Client: What is the target, and where is the site?

Consultant: It is a plasmid stabilization protein from Sphingobacteriaceae, possibly a single domain. The site spans a helical face and neighbouring strands. Every structure and binding effect discussed here is computed, not measured.

Client: The target sequence is: MEFEIIWTKKALTTFNDRIEYLQIHFNEKEIFHFTQRVSKTLNTIKYNPLIFRKSQILNNVYNGLIIKQVSVIYRVKDDSNLIELLAFIDNRQKPNKRLS

The starting minibinder is: MNRPWRIREIDEENIERFIRILARFVGKSPEEVKREVERLVEKKGVSYDNLYYIKFAIIEAMEQGGLSPAEAFREVIRSL

Folding the sequences together gives this model.
Amino acid sequence: MEFEIIWTKKALTTFNDRIEYLQIHFNEKEIFHFTQRVSKTLNTIKYNPLIFRKSQILNNVYNGLIIKQVSVIYRVKDDSNLIELLAFIDNRQKPNKRLS
Amino acid sequence: MNRPWRIREIDEENIERFIRILARFVGKSPEEVKREVERLVEKKGVSYDNLYYIKFAIIEAMEQGGLSPAEAFREVIRSL
Repeated sequence: MEFEIIWTKKALTTFNDRIEYLQIHFNEKEIFHFTQRVSKTLNTIKYNPLIFRKSQILNNVYNGLIIKQVSVIYRVKDDSNLIELLAFIDNRQKPNKRLS
Repeated sequence: MNRPWRIREIDEENIERFIRILARFVGKSPEEVKREVERLVEKKGVSYDNLYYIKFAIIEAMEQGGLSPAEAFREVIRSL
């Protein structure tokens, strides 16, 4: 069964943060690859939401790897067939700082 | 264009940031891109969900059609 993906405000803000960083520091090829990886990861999550690592701290929250440096944090709501994108995070930063 | 996603809440700051992101990617001014986006919303009833999809659609058009970013943007905008 296919889940519906909903973007939260924080997910949009942090998604923009990641792309803006890439636009300043990298070339269009790297931005192209990042966007492709986001699309693939979200598609994977839509069809198999439990495939990625489950959070040990937050209930029904998972960490979907996009590229080495960036993951998407999402919550699965089985009752509603919904996936909430909570944030795009820099994997080199502390998790609680990214979630606050 | 496939739109399997929804945005929970429209945020003007994130939209403005996204417009600047798009403008840089396609080599246009933020004001020109903003005007095109506003025209789509008003004339075609395009939701802001479609705006976030535009970047992903541009990538797909570049990959599958061999288009430059500017060419892909024009093609995607026309298809809406």

Should I worry about binder mutations D11→Y + I21→K + I59→S? Loop residue D11 grazes target K9, I21 in helix 1 lies against target N16, I19, E20 and Q23, and I59 in helix 3 meets target F32 and T35.

Consultant: Yes, predicted binding is far worse, with no reliable pose. Losing two hydrophobic contacts may contribute. The start remains the reference, our best so far.

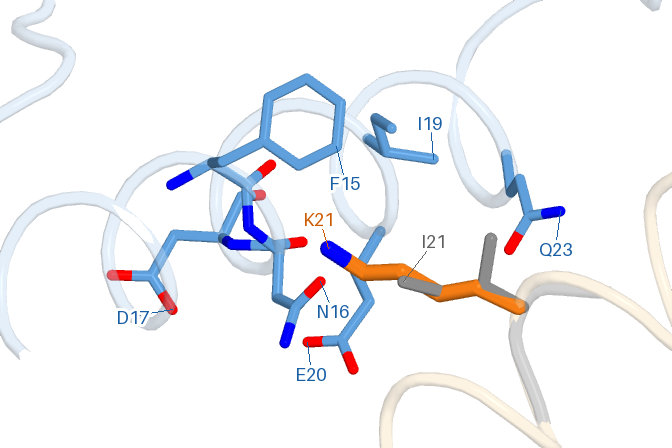
I21→K overlaid on the earlier pose near target I19 and Q23, with the old side chain gray, the new orange and the target blue. Each close-up shows one of several predicted models, with close polar atoms joined by dashes; a bond that most other predictions lack is treated as absent in the text.

Client: Is D11→Y + F56→M a stronger or weaker candidate? In helix 3, F56 covers target F15, T35, V38 and S39.

Consultant: Much weaker, it seems, again without a dependable pose. Methionine may fill that patch poorly, but both variants share D11→Y.

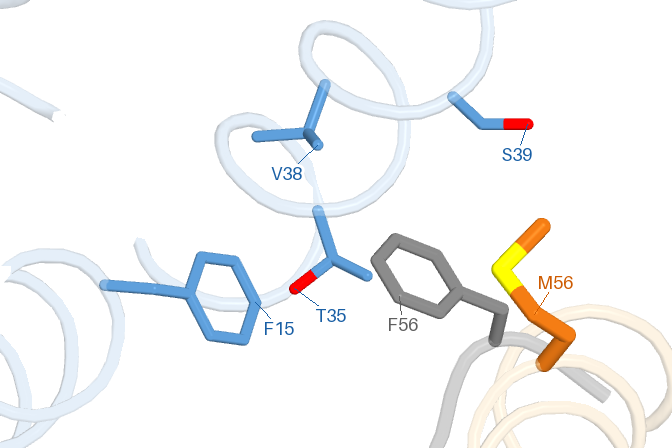
F56→M overlaid on the earlier pose near target F15 and V38.

Client: How would you classify Y52→F + K55→L, in helix 3? Y52 touches target L12; K55 skims target I19, I31 and T35.

Consultant: Strongly affinity-enhancing, by prediction, and the new reference. F52 reaches target L12, F15 and N16, while L55 meets target F15 and T35. Shedding a hydroxyl and a charge probably suits this greasy surface.

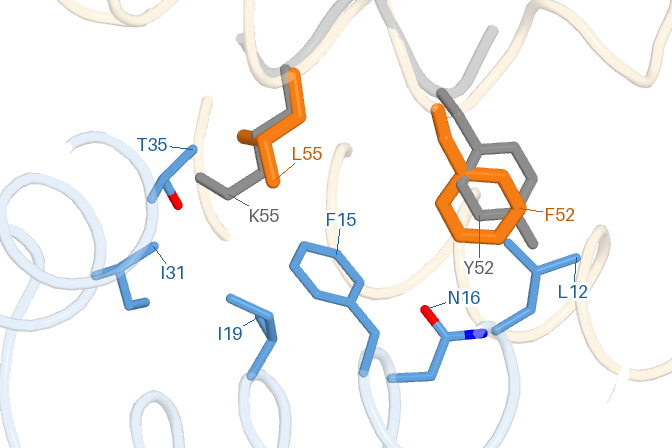
Y52→F + K55→L beside target L12, F15 and T35.

Client: Is E9→M + R24→H bad news? Loop residue E9 brushes target K9; R24, in helix 1, hydrogen-bonds to the backbone of target Q23.

Consultant: Yes, predicted binding falls. M9 makes only glancing contacts, and H24 loses the hydrogen bond, perhaps for lack of reach.

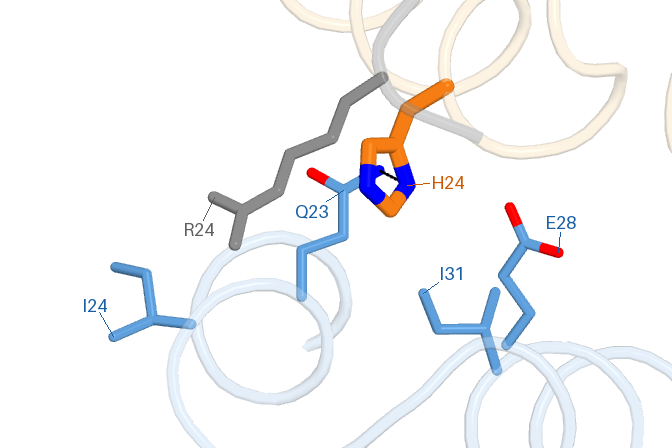
R24→H near target Q23 and E28.

Client: Might I10→L + I59→V wreck binding? Loop residue I10 has no lasting contact; I59 rests on target F32 and T35.

Consultant: No, they should enhance it, and become the reference. L10 still lacks steady contact, while V59 adds target Q36. The smaller side chain may fit better, though neither mutation is isolated.

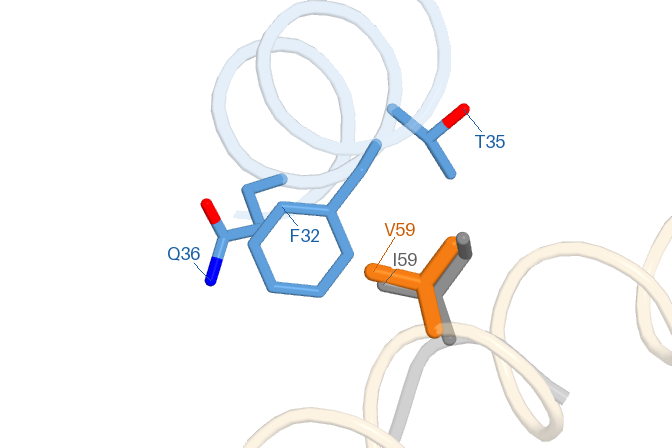
I59→V beside target F32, T35 and Q36.

Client: Stronger or weaker with I7→K + D11→S, in the loop? I7 touches target W7 and L12; D11 now salt-bridges target K9.

Consultant: Far weaker, in the prediction. K7 disengages, S11 cannot form the bridge, and binder W5 loses its hydrophobic contacts, suggesting a dislodged loop.

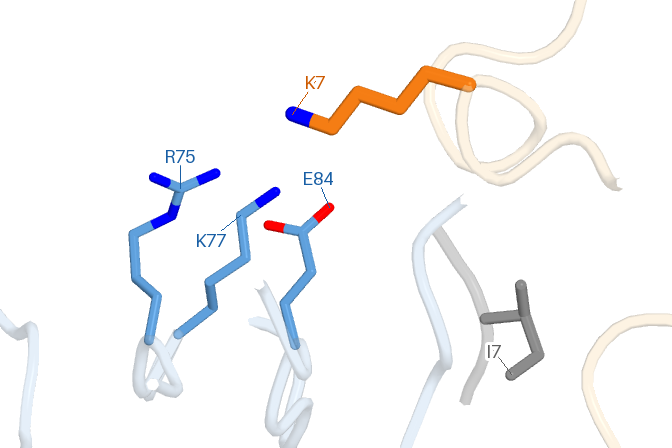
I7→K near target K77 and E84, with the old binder overlaid on the new pose.

Client: Classify R17→F + F52→I + E63→R. R17, in helix 1, salt-bridges target D17 and E20; F52 touches target L12; E63, in helix 3, hydrogen-bonds to target Q36.

Consultant: Sharply affinity-reducing, as modelled. Those polar bonds vanish, and I52 shifts to target W7 and F15. Phenylalanine probably makes a poor partner for the acidic pair.

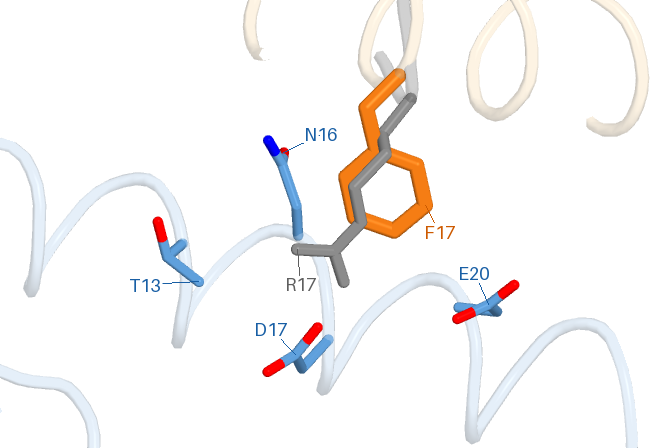
R17→F beside target D17 and E20.

Client: Is F18→Y + L55→Q bad news? F18, in helix 1, grazes target F15 and N16; L55 rests against target F15 and T35.

Consultant: Yes, binding is expected to weaken. Y18 has no stable contact. Q55 hydrogen-bonds to target T35, which apparently cannot replace hydrophobic packing.

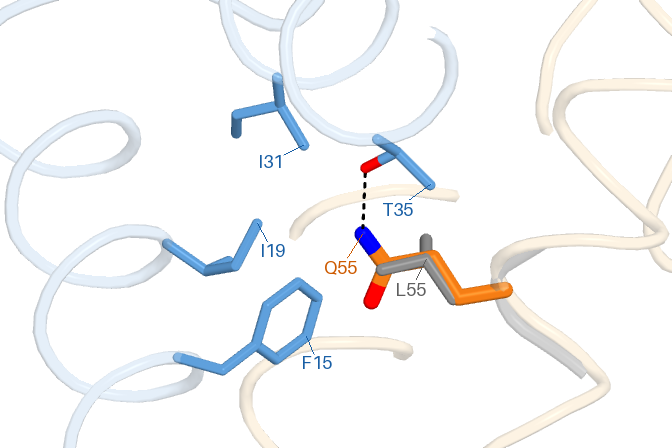
L55→Q near target F15 and T35.

Client: Should R6→Y + L55→D worry me? L55 is as before; loop residue R6 salt-bridges target E4 and makes backbone hydrogen bonds with target I5 and W7.

Consultant: Yes, predicted binding drops steeply, and no credible pose emerges. Tyrosine cannot keep the salt bridge, and burying aspartate is probably costly.

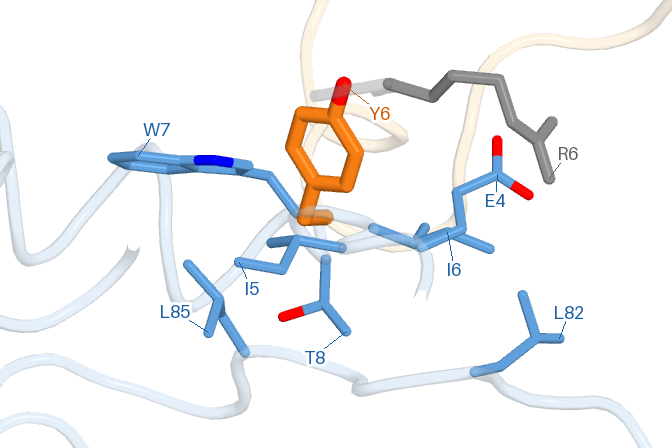
R6→Y overlaid on the earlier pose near target E4 and I6.

Client: Is L22→I + R24→K + F73→Y stronger or weaker? R24 now just leans on target Q23; L22 in helix 1 and F73 in helix 4 have no steady contacts.

Consultant: Stronger, it seems, so this becomes the reference. K24 restores the hydrogen bond to target Q23's backbone, which may help. I22 and Y73 stay off the interface but could contribute indirectly.

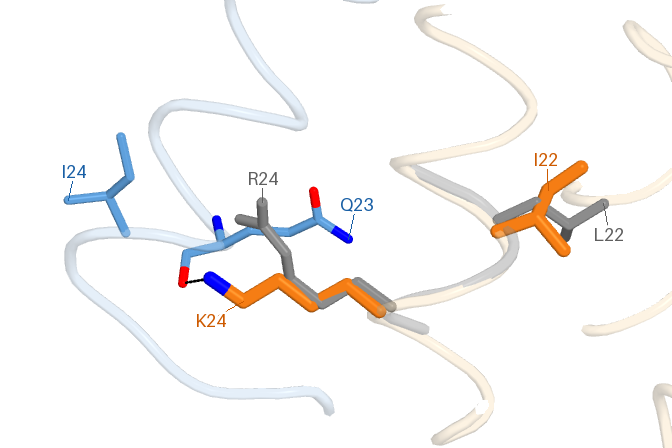
R24→K + L22→I near target Q23 and I24.

Client: Where do you class I7→T + E63→D? I7 touches target L12; E63 meets target F32 and hydrogen-bonds to target Q36.

Consultant: Affinity-reducing, by prediction. T7 keeps its contact with less hydrophobic surface. D63 loses the hydrogen bond, probably being too short.

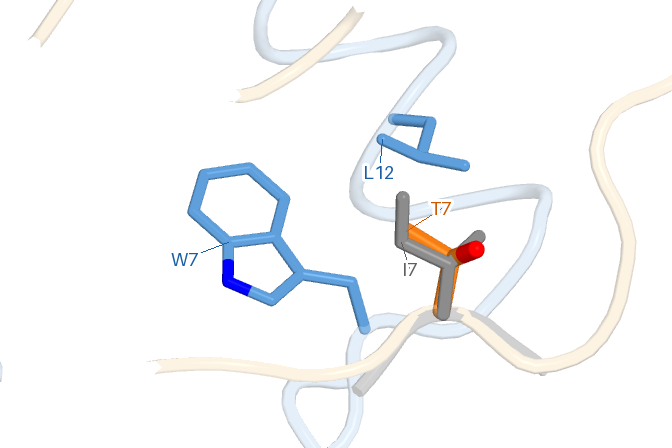
I7→T beside target W7 and L12.

Client: Is V59→H + E63→I + P69→N bad news? V59 meets target F32, T35 and Q36, E63 bonds to that Q36, and P69 in helix 4 skims target E28.

Consultant: Yes, modelled binding declines. H59 and I63 retain only target F32. N69 gains a hydrogen bond to target E28, apparently too little compensation.

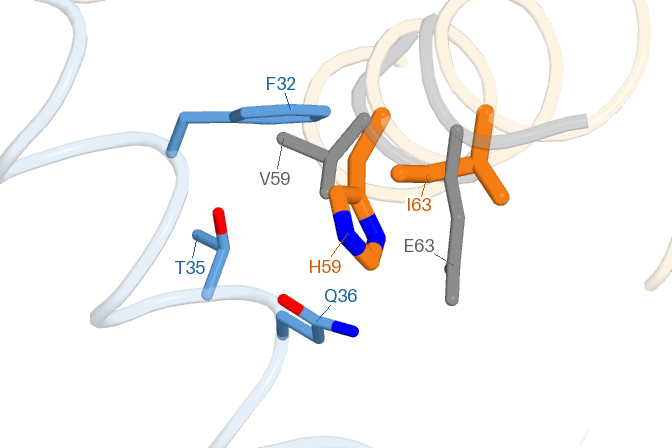
V59→H + E63→I beside target F32, T35 and Q36.

Client: Could R6→E + R8→K wreck binding? These loop arginines salt-bridge target E4 and E84, respectively.

Consultant: Yes, it is predicted to worsen greatly. The backbone hydrogen bonds survive and K8 keeps its bridge, but E6 faces target E4, so repulsion is a likely factor.

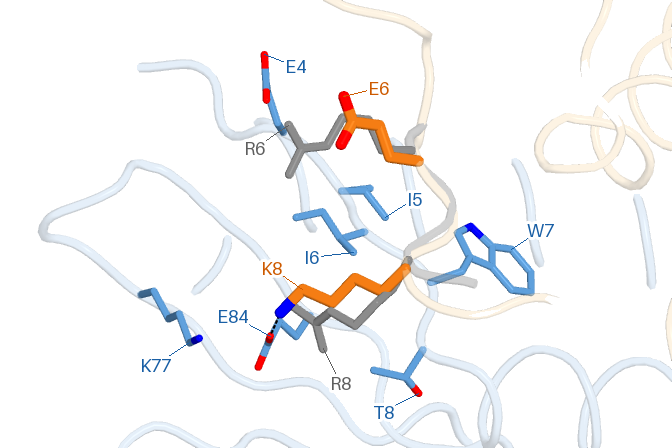
R6→E + R8→K near target E4 and E84.

Client: Stronger or weaker with E9→Q + F52→L? E9 brushes target W7, K9 and L12; F52 sits against that W7 and L12.

Consultant: Weaker, it seems. Q9 changes little, while L52 trades target L12 for F15, as isoleucine did. A ring may span this patch better.

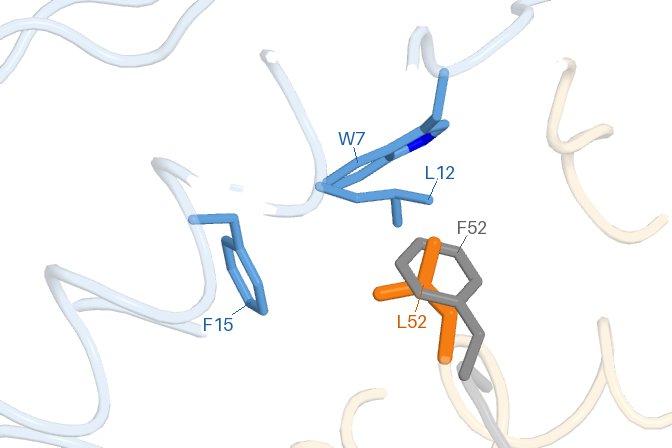
F52→L among target W7, L12 and F15.

Client: Classify W5→F + D11→W. Loop residue W5 nestles against target I5, W7, S39 and L42; D11 bridges to target K9.

Consultant: Strongly affinity-reducing in the model, with no trustworthy pose. Phenylalanine may underfill the pocket, though every variant with an aromatic at binder position 11 loses its pose.

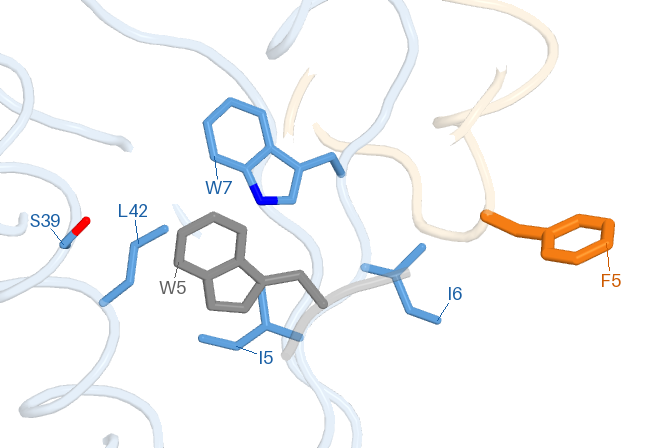
W5→F overlaid on the earlier pose near target W7 and L42.

Client: Is P4→L + L55→K bad news? Loop residue P4 grazes target K46; L55 touches target T35.

Consultant: Yes, very bad for predicted binding. L4 makes no lasting contact, and K55 only skims target I31 and T35, consistent with that position preferring a hydrophobic residue.

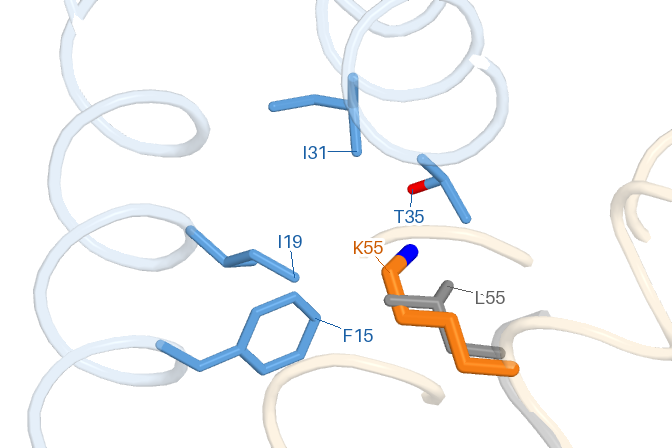
L55→K near target I31 and T35.

Client: Should I worry about R8→K + N14→T + F52→I? R8 meets target I6, T8 and E84; N14, in helix 1, hydrogen-bonds to target T13 and N16; F52 touches target W7 and L12.

Consultant: Yes, binding is predicted to worsen. K8 keeps its bridge but leaves target I6, T14 loses both hydrogen bonds, and I52 again trades target L12 for F15. Any of these could contribute.

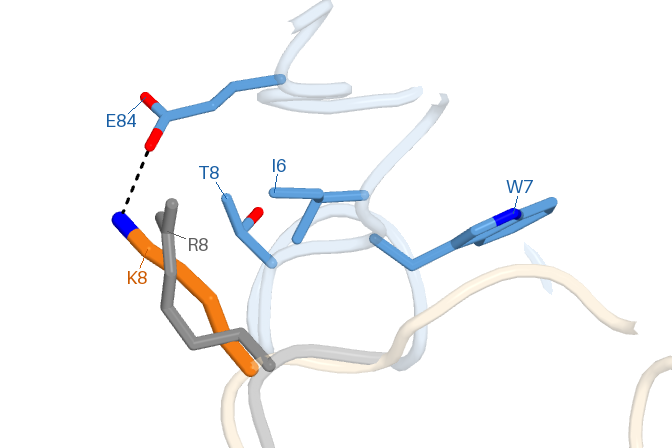
R8→K near target I6, T8 and E84.

Client: Which design is best overall?

Consultant: The one carrying I10→L + L22→I + R24→K + Y52→F + K55→L + I59→V + F73→Y. Its modelled interface is confident, and its predicted binding far exceeds the start's.

Its sequence is: MNRPWRIRELDEENIERFIRIIAKFVGKSPEEVKREVERLVEKKGVSYDNLFYILFAIVEAMEQGGLSPAEAYREVIRSL

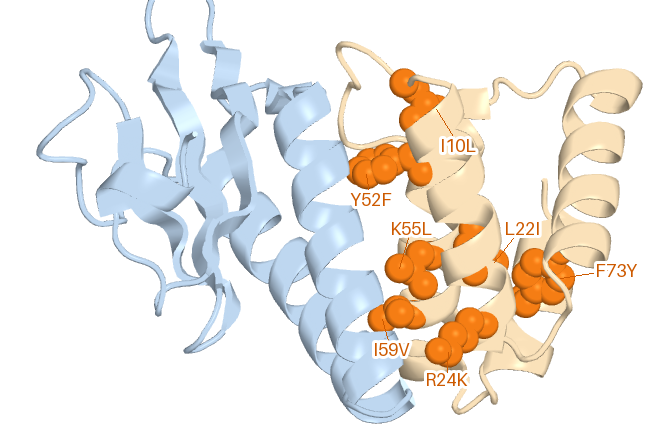
The final complex, with the target pale blue, the binder pale orange and side chains differing from the start as orange spheres.

Client: What does this target want from a binder?

Consultant: The predictions favor a loop paired with the target's strand, with hydrophobic binder W5 and I7 against target W7, L42 and L12. Binder R6, R8 and D11 complement target E4, E84 and K9.

In helix 1, they favor binder N14 bonding to target T13 and N16, R17 facing target D17 and E20, I21 against target I19, and K24 reaching target Q23's backbone. In helix 3, they favor aromatic F52 and F56 with aliphatic L55 and V59 across the target surface from L12 and F15 to F32 and V38, and binder E63 reaching target Q36.

They disfavor polar or charged residues at binder positions 7, 55 and 59, an acid at 6, aromatics at 11, and losing the ring at 52. Because mutations come in groups, each preference remains an inference.